How does a binder hold a surface that is oily in one spot and charged in the next? The site considered here, on a Cyanovirin-N domain-containing protein from Trichophyton, mixes hydrophobic side chains with acids and bases across strands, loops and a bit of helix. A partner has to cover the greasy parts while compensating any polar group it takes away from water.

The target sequence is: MSFHQSAQGVRLEDDHVLVAELRNDNGDYVTARLDLNSVLGNFNGNFSWGERDFSNSACNIRLQFDEAINLPILRATLTTSSGDQVARDVNLAERITNKNGCFELQ

The binder is a nanobody, which starts as: QVQLQESGGGLVQAGDSLRLSCAASGRTSSISIMGWFRQAPGKEREFVAASFGGMLYADSVKGRFTISRNNAKNTVYLQMNSLKPEDTAVYYCVADGPGSKSPINSPEGYAYWGQGTQVTVSS

Modelled complex:
């Protein structure tokens, strides 16, 4: 299931590192880190899973936890291939799960 | 600049387990991702698993294989359970290099490749 439902302290470090305390199979919370630049890119002004280094062409990067829908939304201004800057978001819970206290990309 | 040395391969029967290890040496500070590919005779290299703080698995191995990593030792492990004859292949340890932009499940994403360790699963 999505990682945020079994996580505490979900935050972003250095604009591109997802950090949380994830509940493992023993019920203990352990610190886990996932560098989003390893798995998330910017394809012509859109977040793109499976690509890399999104933060190199982004600014105003933040992780917002929308209380109304309880989802970890990554927001940024992305630079398009033509040089325009566009505001975008992506729901990190769509591809990232908690497996035994570790982030797993689906 | 980076050398990868795999170990732990061998001949086993279907249903058995094996644990592969891969130690990185050299200029390891630039490594972000370590992982495993495999190549069966007459087939293309196939992504198996990657560790990058999180983990990603090929669908064919999910639930059976587990990747883990000891960053202090620059070592990645692949625990392979419930092995099938279809898992027979040379298993390659891989590591990315500086500035890699290719997807993590693509061979082009990795600058460094080990020599491979043979895993043979008999029926």
């Amino acid at each position: 299931m999505s990682f945020h439902q079994s996580a505490q302290g979900v935050r972003l470090e250095d604009d591109h590192v997802l950090v949380a305390e994830l509940r493992n199979d023993n019920g203990d919370y352990v610190t886990a880190r996932l560098d989003l630049n390893s798995v998330l890119g910017n394809f012509n002004g859109n977040f793109s899973w499976g690509e890399r280094d999104f933060s190199n062409s982004a600014c105003n990067i933040r992780l917002q936890f929308d209380e109304a829908i309880n989802l970890p939304i990554l927001r940024a201004t992305l630079t398009t291939s033509s040089g325009d800057q566009v505001a975008r978001d992506v729901n990190l819970a769509e591809r990232i799960t908690n497996k035994n206290g570790c982030f797993e990309l689906q | 600049q980076v050398q990868l040395q795999e170990s732990g391969g061998g001949l086993v029967q279907a249903g058995d387990s094996l644990r592969l290890s891969c130690a990185a040496s050299g200029r390891t500070s630039s490594i972000s991702i370590m992982g495993w590919f495999r190549q069966a005779p007459g087939k293309e290299r196939e992504f198996v698993a990657a560790s990058f703080g999180g983990m990603l698995y090929a669908d064919s191995v999910k639930g059976r294989f587990t990747i883990s990593r000891n960053n202090a030792k620059n070592t990645v492990y692949l625990q392979m359970n419930s092995l099938k004859p279809e898992d027979t292949a040379v298993y390659y340890c891989v590591a990315d290099g500086p500035g890699s932009k290719s997807p993590i499940n693509s061979p082009e994403g990795y600058a460094y490749w080990g020599q491979g360790t043979q895993v043979t699963v008999s029926s």

Residues are numbered sequentially along each chain, not by an antibody scheme. Every structure and binding effect here is computed, and however reasonable it looks, none has been measured. Each step makes one mutation in the best design so far, called the reference, and is compared with it.

What does Y57W do to the binder's CDR2 loop, where Tyr57 rests against the target's Glu104? The variant is predicted to bind worse than the starting design. It has no reliable placement on the target, so its contacts cannot be read. Tryptophan keeps an aromatic surface but is broader and lacks the hydroxyl, which may make it a poorer neighbour for a carboxylate.

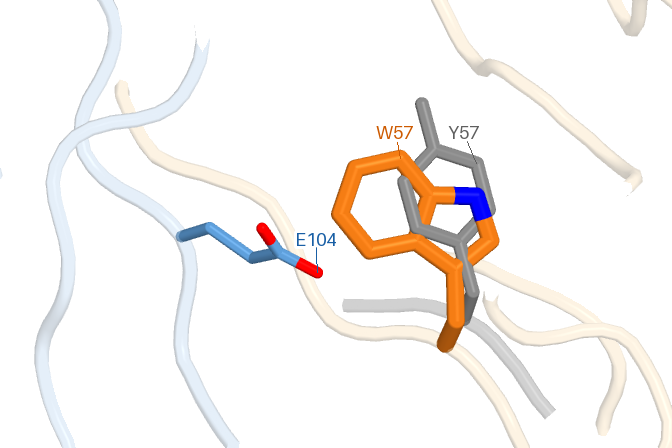
Y57W beside the target's Glu104, with the old side chain in gray, the new one in orange and target residues in blue. The close-ups each come from a single predicted structure, whose polar contacts are dashed; the text counts only contacts that most of the models share.

How does G54K fare, given that the binder's Gly54 only brushes the target's Arg33, Leu34 and Phe103? It ranks worse, and the modelled complex becomes uncertain. Glycine fits tight spaces and allows backbone angles that other residues resist, so a long lysine could either crowd the target or reshape CDR2.

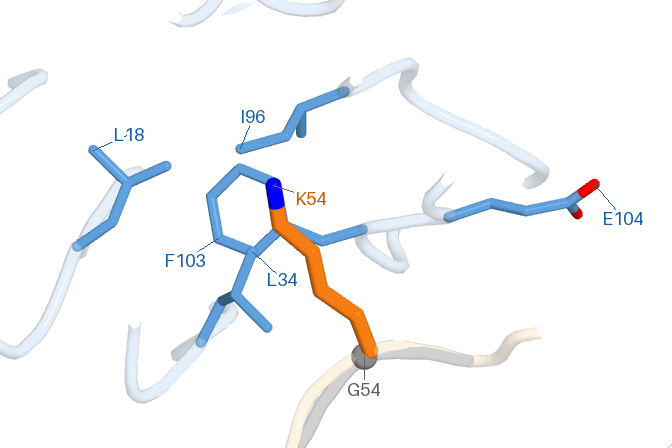
G54K laid onto the reference pose, with target residues including Leu34, Phe103 and Glu104.

What about F52L, at a CDR2 position whose ring lies against the target's Leu34, Ser38 and Val39? The mutant is predicted to bind more weakly. No dependable arrangement emerges for it. Leucine is still hydrophobic, but its smaller, branched shape probably covers this patch less fully than a flat ring does.

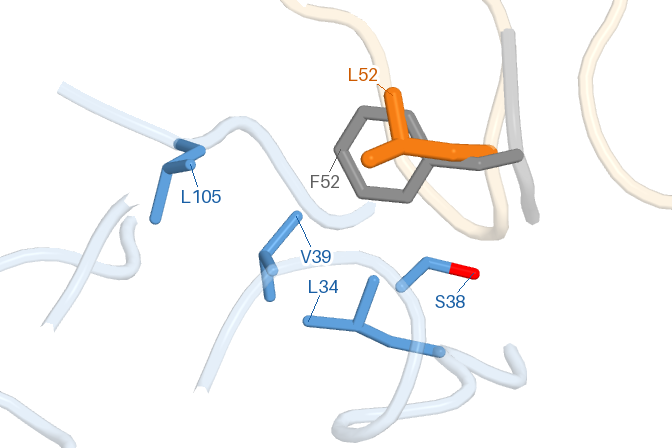
F52L superimposed on the reference pose, with the target's Leu34, Ser38, Val39 and Leu105.

In the binder's CDR3, Ser102 makes only glancing contact with the target's Arg52, so what follows when S102D adds a negative charge? The result is inferior by the score. An acid near an arginine sounds attractive, but the binding geometry is too uncertain to show any pairing. Aspartate might instead disturb the loop's own shape.

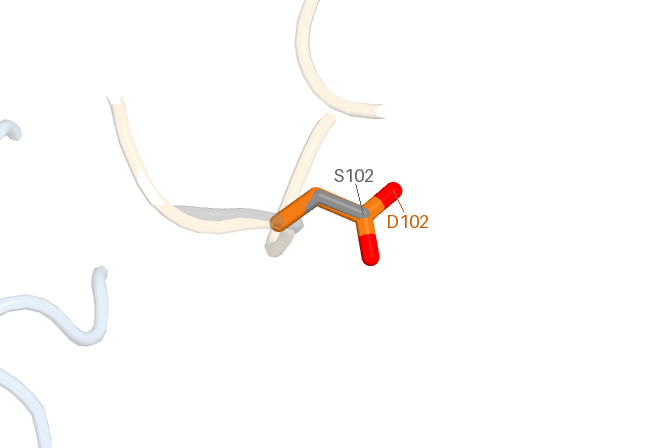
S102D laid onto the reference pose, with no target residue near enough to draw.

What if S102Y puts an aromatic ring on that same serine at the fringe of the target's Arg52? This variant ranks worse as well, again without a trustworthy placement. Since an acid and an aromatic both lose to serine, the loop may prefer a small, neutral residue here, though the contacts do not settle the matter.

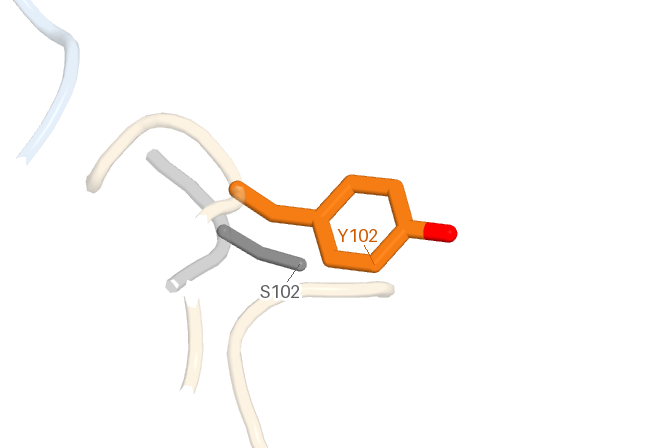
S102Y in close-up, with no target residue within drawing distance.

Back in CDR2, how does L56Y affect the binder's Leu56, which nestles against the target's Leu105? The modelled interface deteriorates, and where the tyrosine would sit is unclear. Two leucines make a compact nonpolar contact, which a longer, rigid ring with a polar tip may be unable to reproduce.

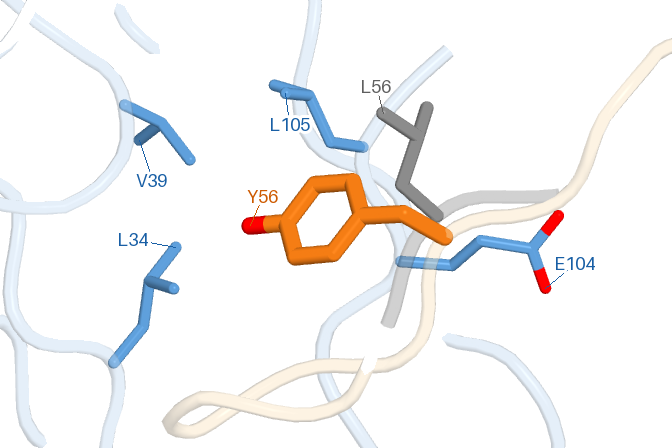
L56Y overlaid on the reference pose, with the target's Leu34, Val39, Glu104 and Leu105.

What comes of G54E, which puts an acid where the binder's glycine grazes the target's Arg33, Leu34 and Phe103? It is predicted to bind worse, so the starting design remains the reference. The complex is again poorly defined. Both charges have now lost at this position, which points toward limited room or backbone geometry as the cause.

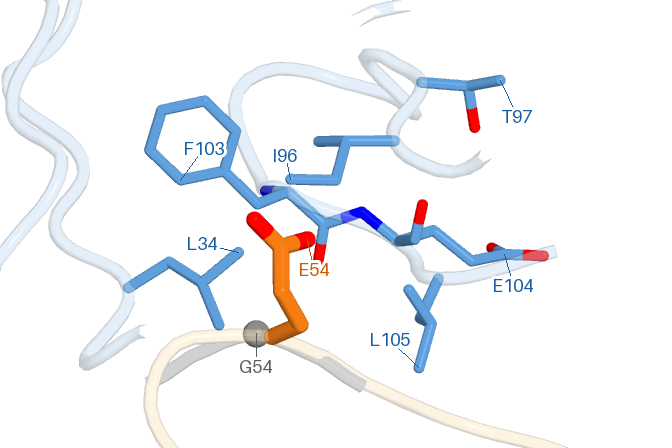
G54E on the reference pose, with target residues including Leu34, Ile96 and Phe103.

Does it matter if I33V trims one carbon from the binder's Ile33, a CDR1 residue that leans on the target's Arg52? The variant is predicted to bind far better and becomes the reference. Val33 itself only skims the target's Ser38 and Arg52, and the gains appear elsewhere. The binder's Phe52 and Gly54 form backbone-to-backbone hydrogen bonds with the target's Asp35 and Arg33, respectively, while its Ile104 settles against the target's Val39. A likely reading is that the shorter side chain lets the nanobody seat more closely, bringing CDR2 within bonding distance of the target strand.

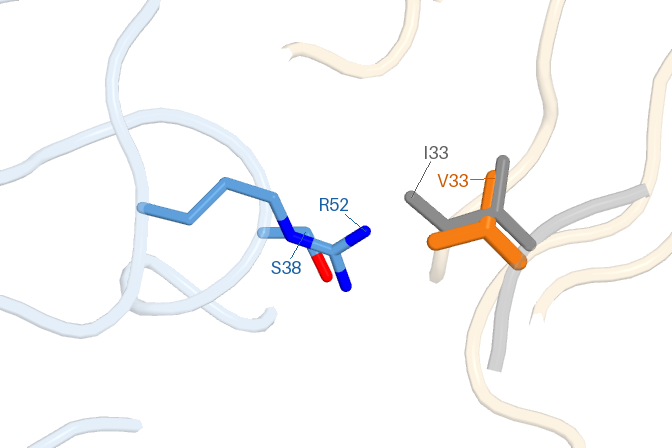
I33V with the target's Ser38 and Arg52.

What happens when Y57R exchanges the binder tyrosine lying against the target's Glu104 for a positive side chain? The modelled interface improves, and the mutation joins I33V in the reference. Arg57 forms a salt bridge with Glu104, although it also comes near the like charge of the target's Lys99. The binder's Met55 shifts too, leaving the target's Cys102 and lying against Lys99 and Glu104. The charge pairing, which neither tyrosine nor tryptophan can offer, appears to outweigh the repulsion.

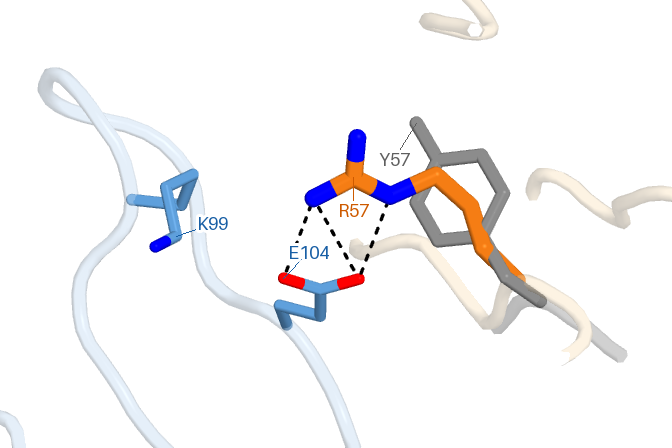
Y57R with the target's Lys99 and Glu104.

How does the contact between the binder's Leu56 and the target's Leu105 respond to L56Q? This step ranks far worse than the reference and yields no credible docking arrangement. Glutamine is roughly leucine's size but ends in an amide that needs hydrogen bonds, and a leucine side chain has none to give. Lost hydrophobic contact is the probable cost.

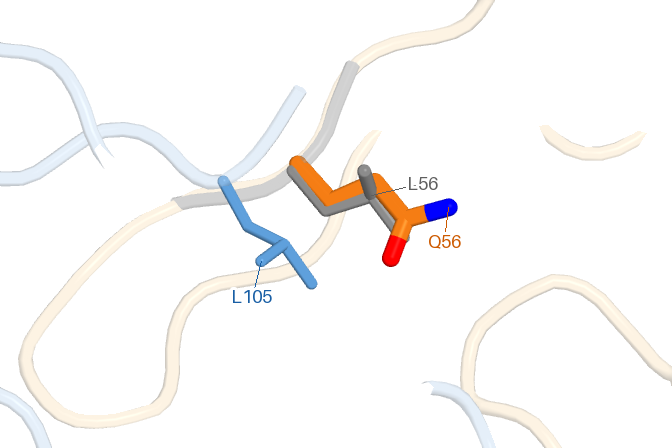
L56Q laid onto the reference pose beside the target's Leu105.

What is the effect of P103N in CDR3, where the binder's proline lightly meets the target's Gly50? The mutant is predicted to bind much more weakly. Asn103 makes fuller contact with Gly50, but its neighbour Ile104 loses its hold on the target's Val39 and Arg52. Proline restricts the backbone, and that stiffness may be what aims Ile104 at the target. A residue can matter even when it touches very little.

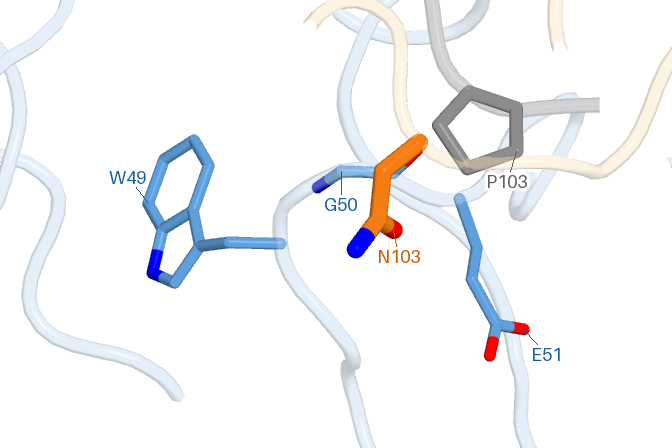
P103N with the target's Trp49, Gly50 and Glu51.

With the binder's Gly54 now hydrogen-bonded to the backbone of the target's Arg33, what does G54W bring? The variant is far inferior by the score, and its position on the target is unresolved. Tryptophan joins lysine and glutamate in losing to glycine. All three are sizeable, so the close approach of the two backbones probably leaves no room for them.

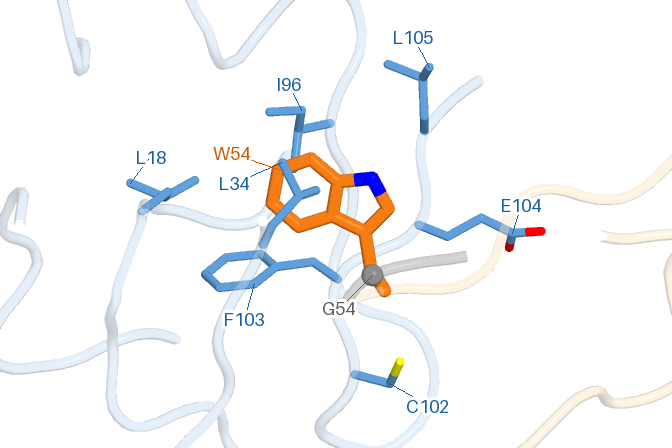
G54W superimposed on the reference pose, with target residues including Leu18, Leu34, Ile96 and Phe103.

The binder's Ser100 in CDR3 hydrogen-bonds to the target's Arg52, so how does S100D compare? It is predicted to bind more tightly and is carried forward into the reference. Yet the hydrogen bond is gone, and Asp100 has only marginal contact with the target's Arg52 and Asp53, with no salt bridge of its own. The contacts do not explain the gain. Longer-range attraction to the arginine, or a change in the loop's preferred shape, is possible but speculative.

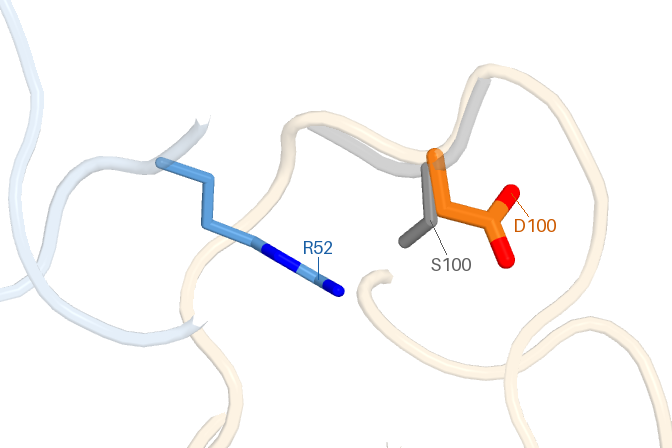
S100D with the target's Arg52.

What does V33Y do where the binder's valine just reaches the target's Ser38 and Arg52? The modelled interface deteriorates sharply, leaving no clear picture of the complex. With valine ahead of both isoleucine and tyrosine, size looks like the deciding property: a large ring here could prop the two proteins apart.

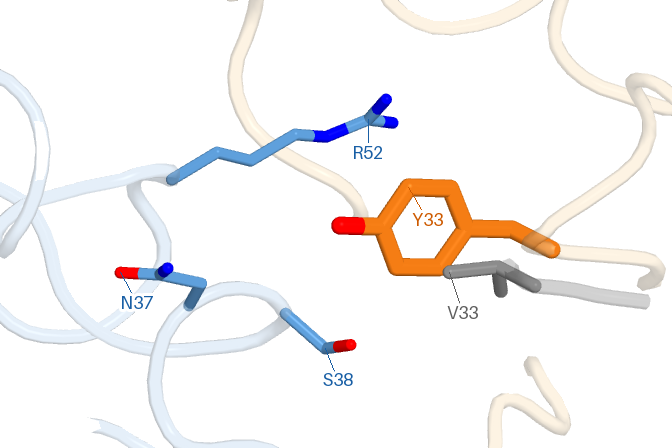
V33Y with the target's Asn37, Ser38 and Arg52.

The binder's Met55 lies along the target's Lys99 and Glu104 and makes main-chain hydrogen bonds with its Phe103 and Leu105, so what happens when M55G removes the side chain? The design is predicted to bind far worse and cannot be placed with any certainty. Glycine could in principle keep the backbone bonds. However, it gives up the side-chain packing and adds flexibility, which likely makes this stretch harder to hold against the target strand.

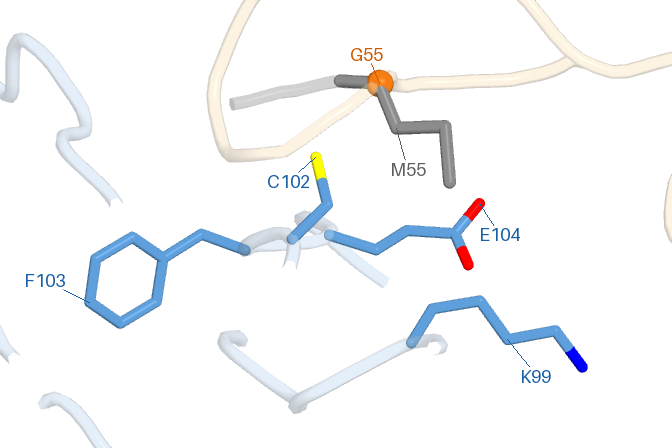
M55G overlaid on the reference pose, with the target's Lys99, Cys102, Phe103 and Glu104.

How does L56A fare, shortening the binder leucine that meets the target's Leu105 to a methyl group? It ranks far worse, with no settled binding mode. Alanine is nonpolar but presumably too short to reach its partner. Together with tyrosine and glutamine, it suggests that this position needs both leucine's size and its hydrocarbon character.

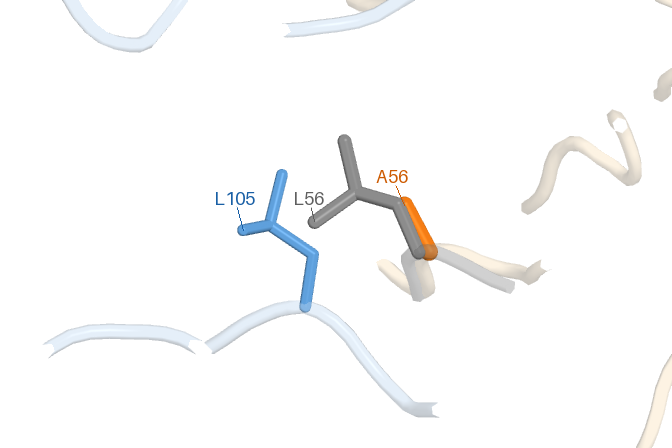
L56A on the reference pose beside the target's Leu105.

The best design overall is I33V+Y57R+S100D, which ranks far better than the start and has a confidently modelled interface.

Its sequence is: QVQLQESGGGLVQAGDSLRLSCAASGRTSSISVMGWFRQAPGKEREFVAASFGGMLRADSVKGRFTISRNNAKNTVYLQMNSLKPEDTAVYYCVADGPGDKSPINSPEGYAYWGQGTQVTVSS

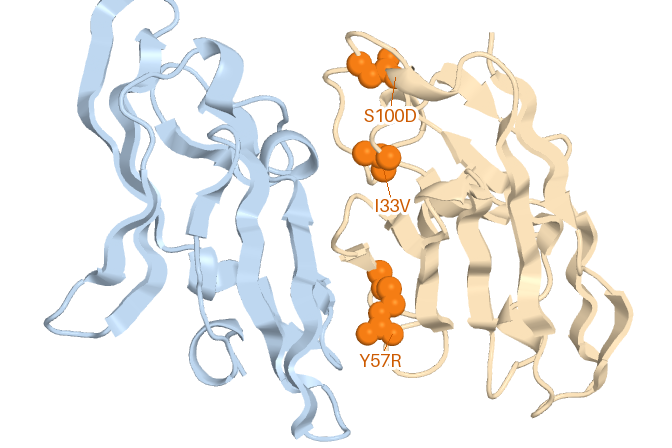
The whole final complex, with the target in pale blue, the binder in pale orange and the side chains changed by I33V+Y57R+S100D as orange spheres.

For this target, the predictions favor a binder whose CDR2 pairs backbone to backbone with the strands: binder positions 52 and 54 with the target's Asp35 and Arg33, and position 55 with its Phe103 and Leu105. Around those bonds they favor phenylalanine at 52 over the target's Leu34, Ser38 and Val39, glycine at 54, a substantial side chain such as methionine at 55, and leucine at 56 against the target's Leu105. A compact valine at binder position 33 seems to let this surface close, while the binder's Pro103 appears to hold Ile104 against the target's Val39 and Arg52.

Polar pairs complete the modelled interface. The binder's Arg57, Asp96 and Lys101 form salt bridges with the target's Glu104, Arg52 and Asp53, respectively, and its framework Lys62 hydrogen-bonds to the target's Gln106, though of these only position 57 is tested by mutation. Aspartate is preferred to serine at binder position 100, for unclear reasons. On the binder, the predictions argue against bulk at 33 or 54, leucine at 52, glycine at 55, a polar, aromatic or tiny residue at 56, tryptophan at 57, aspartate or tyrosine at 102, and trading Pro103 for the more flexible asparagine.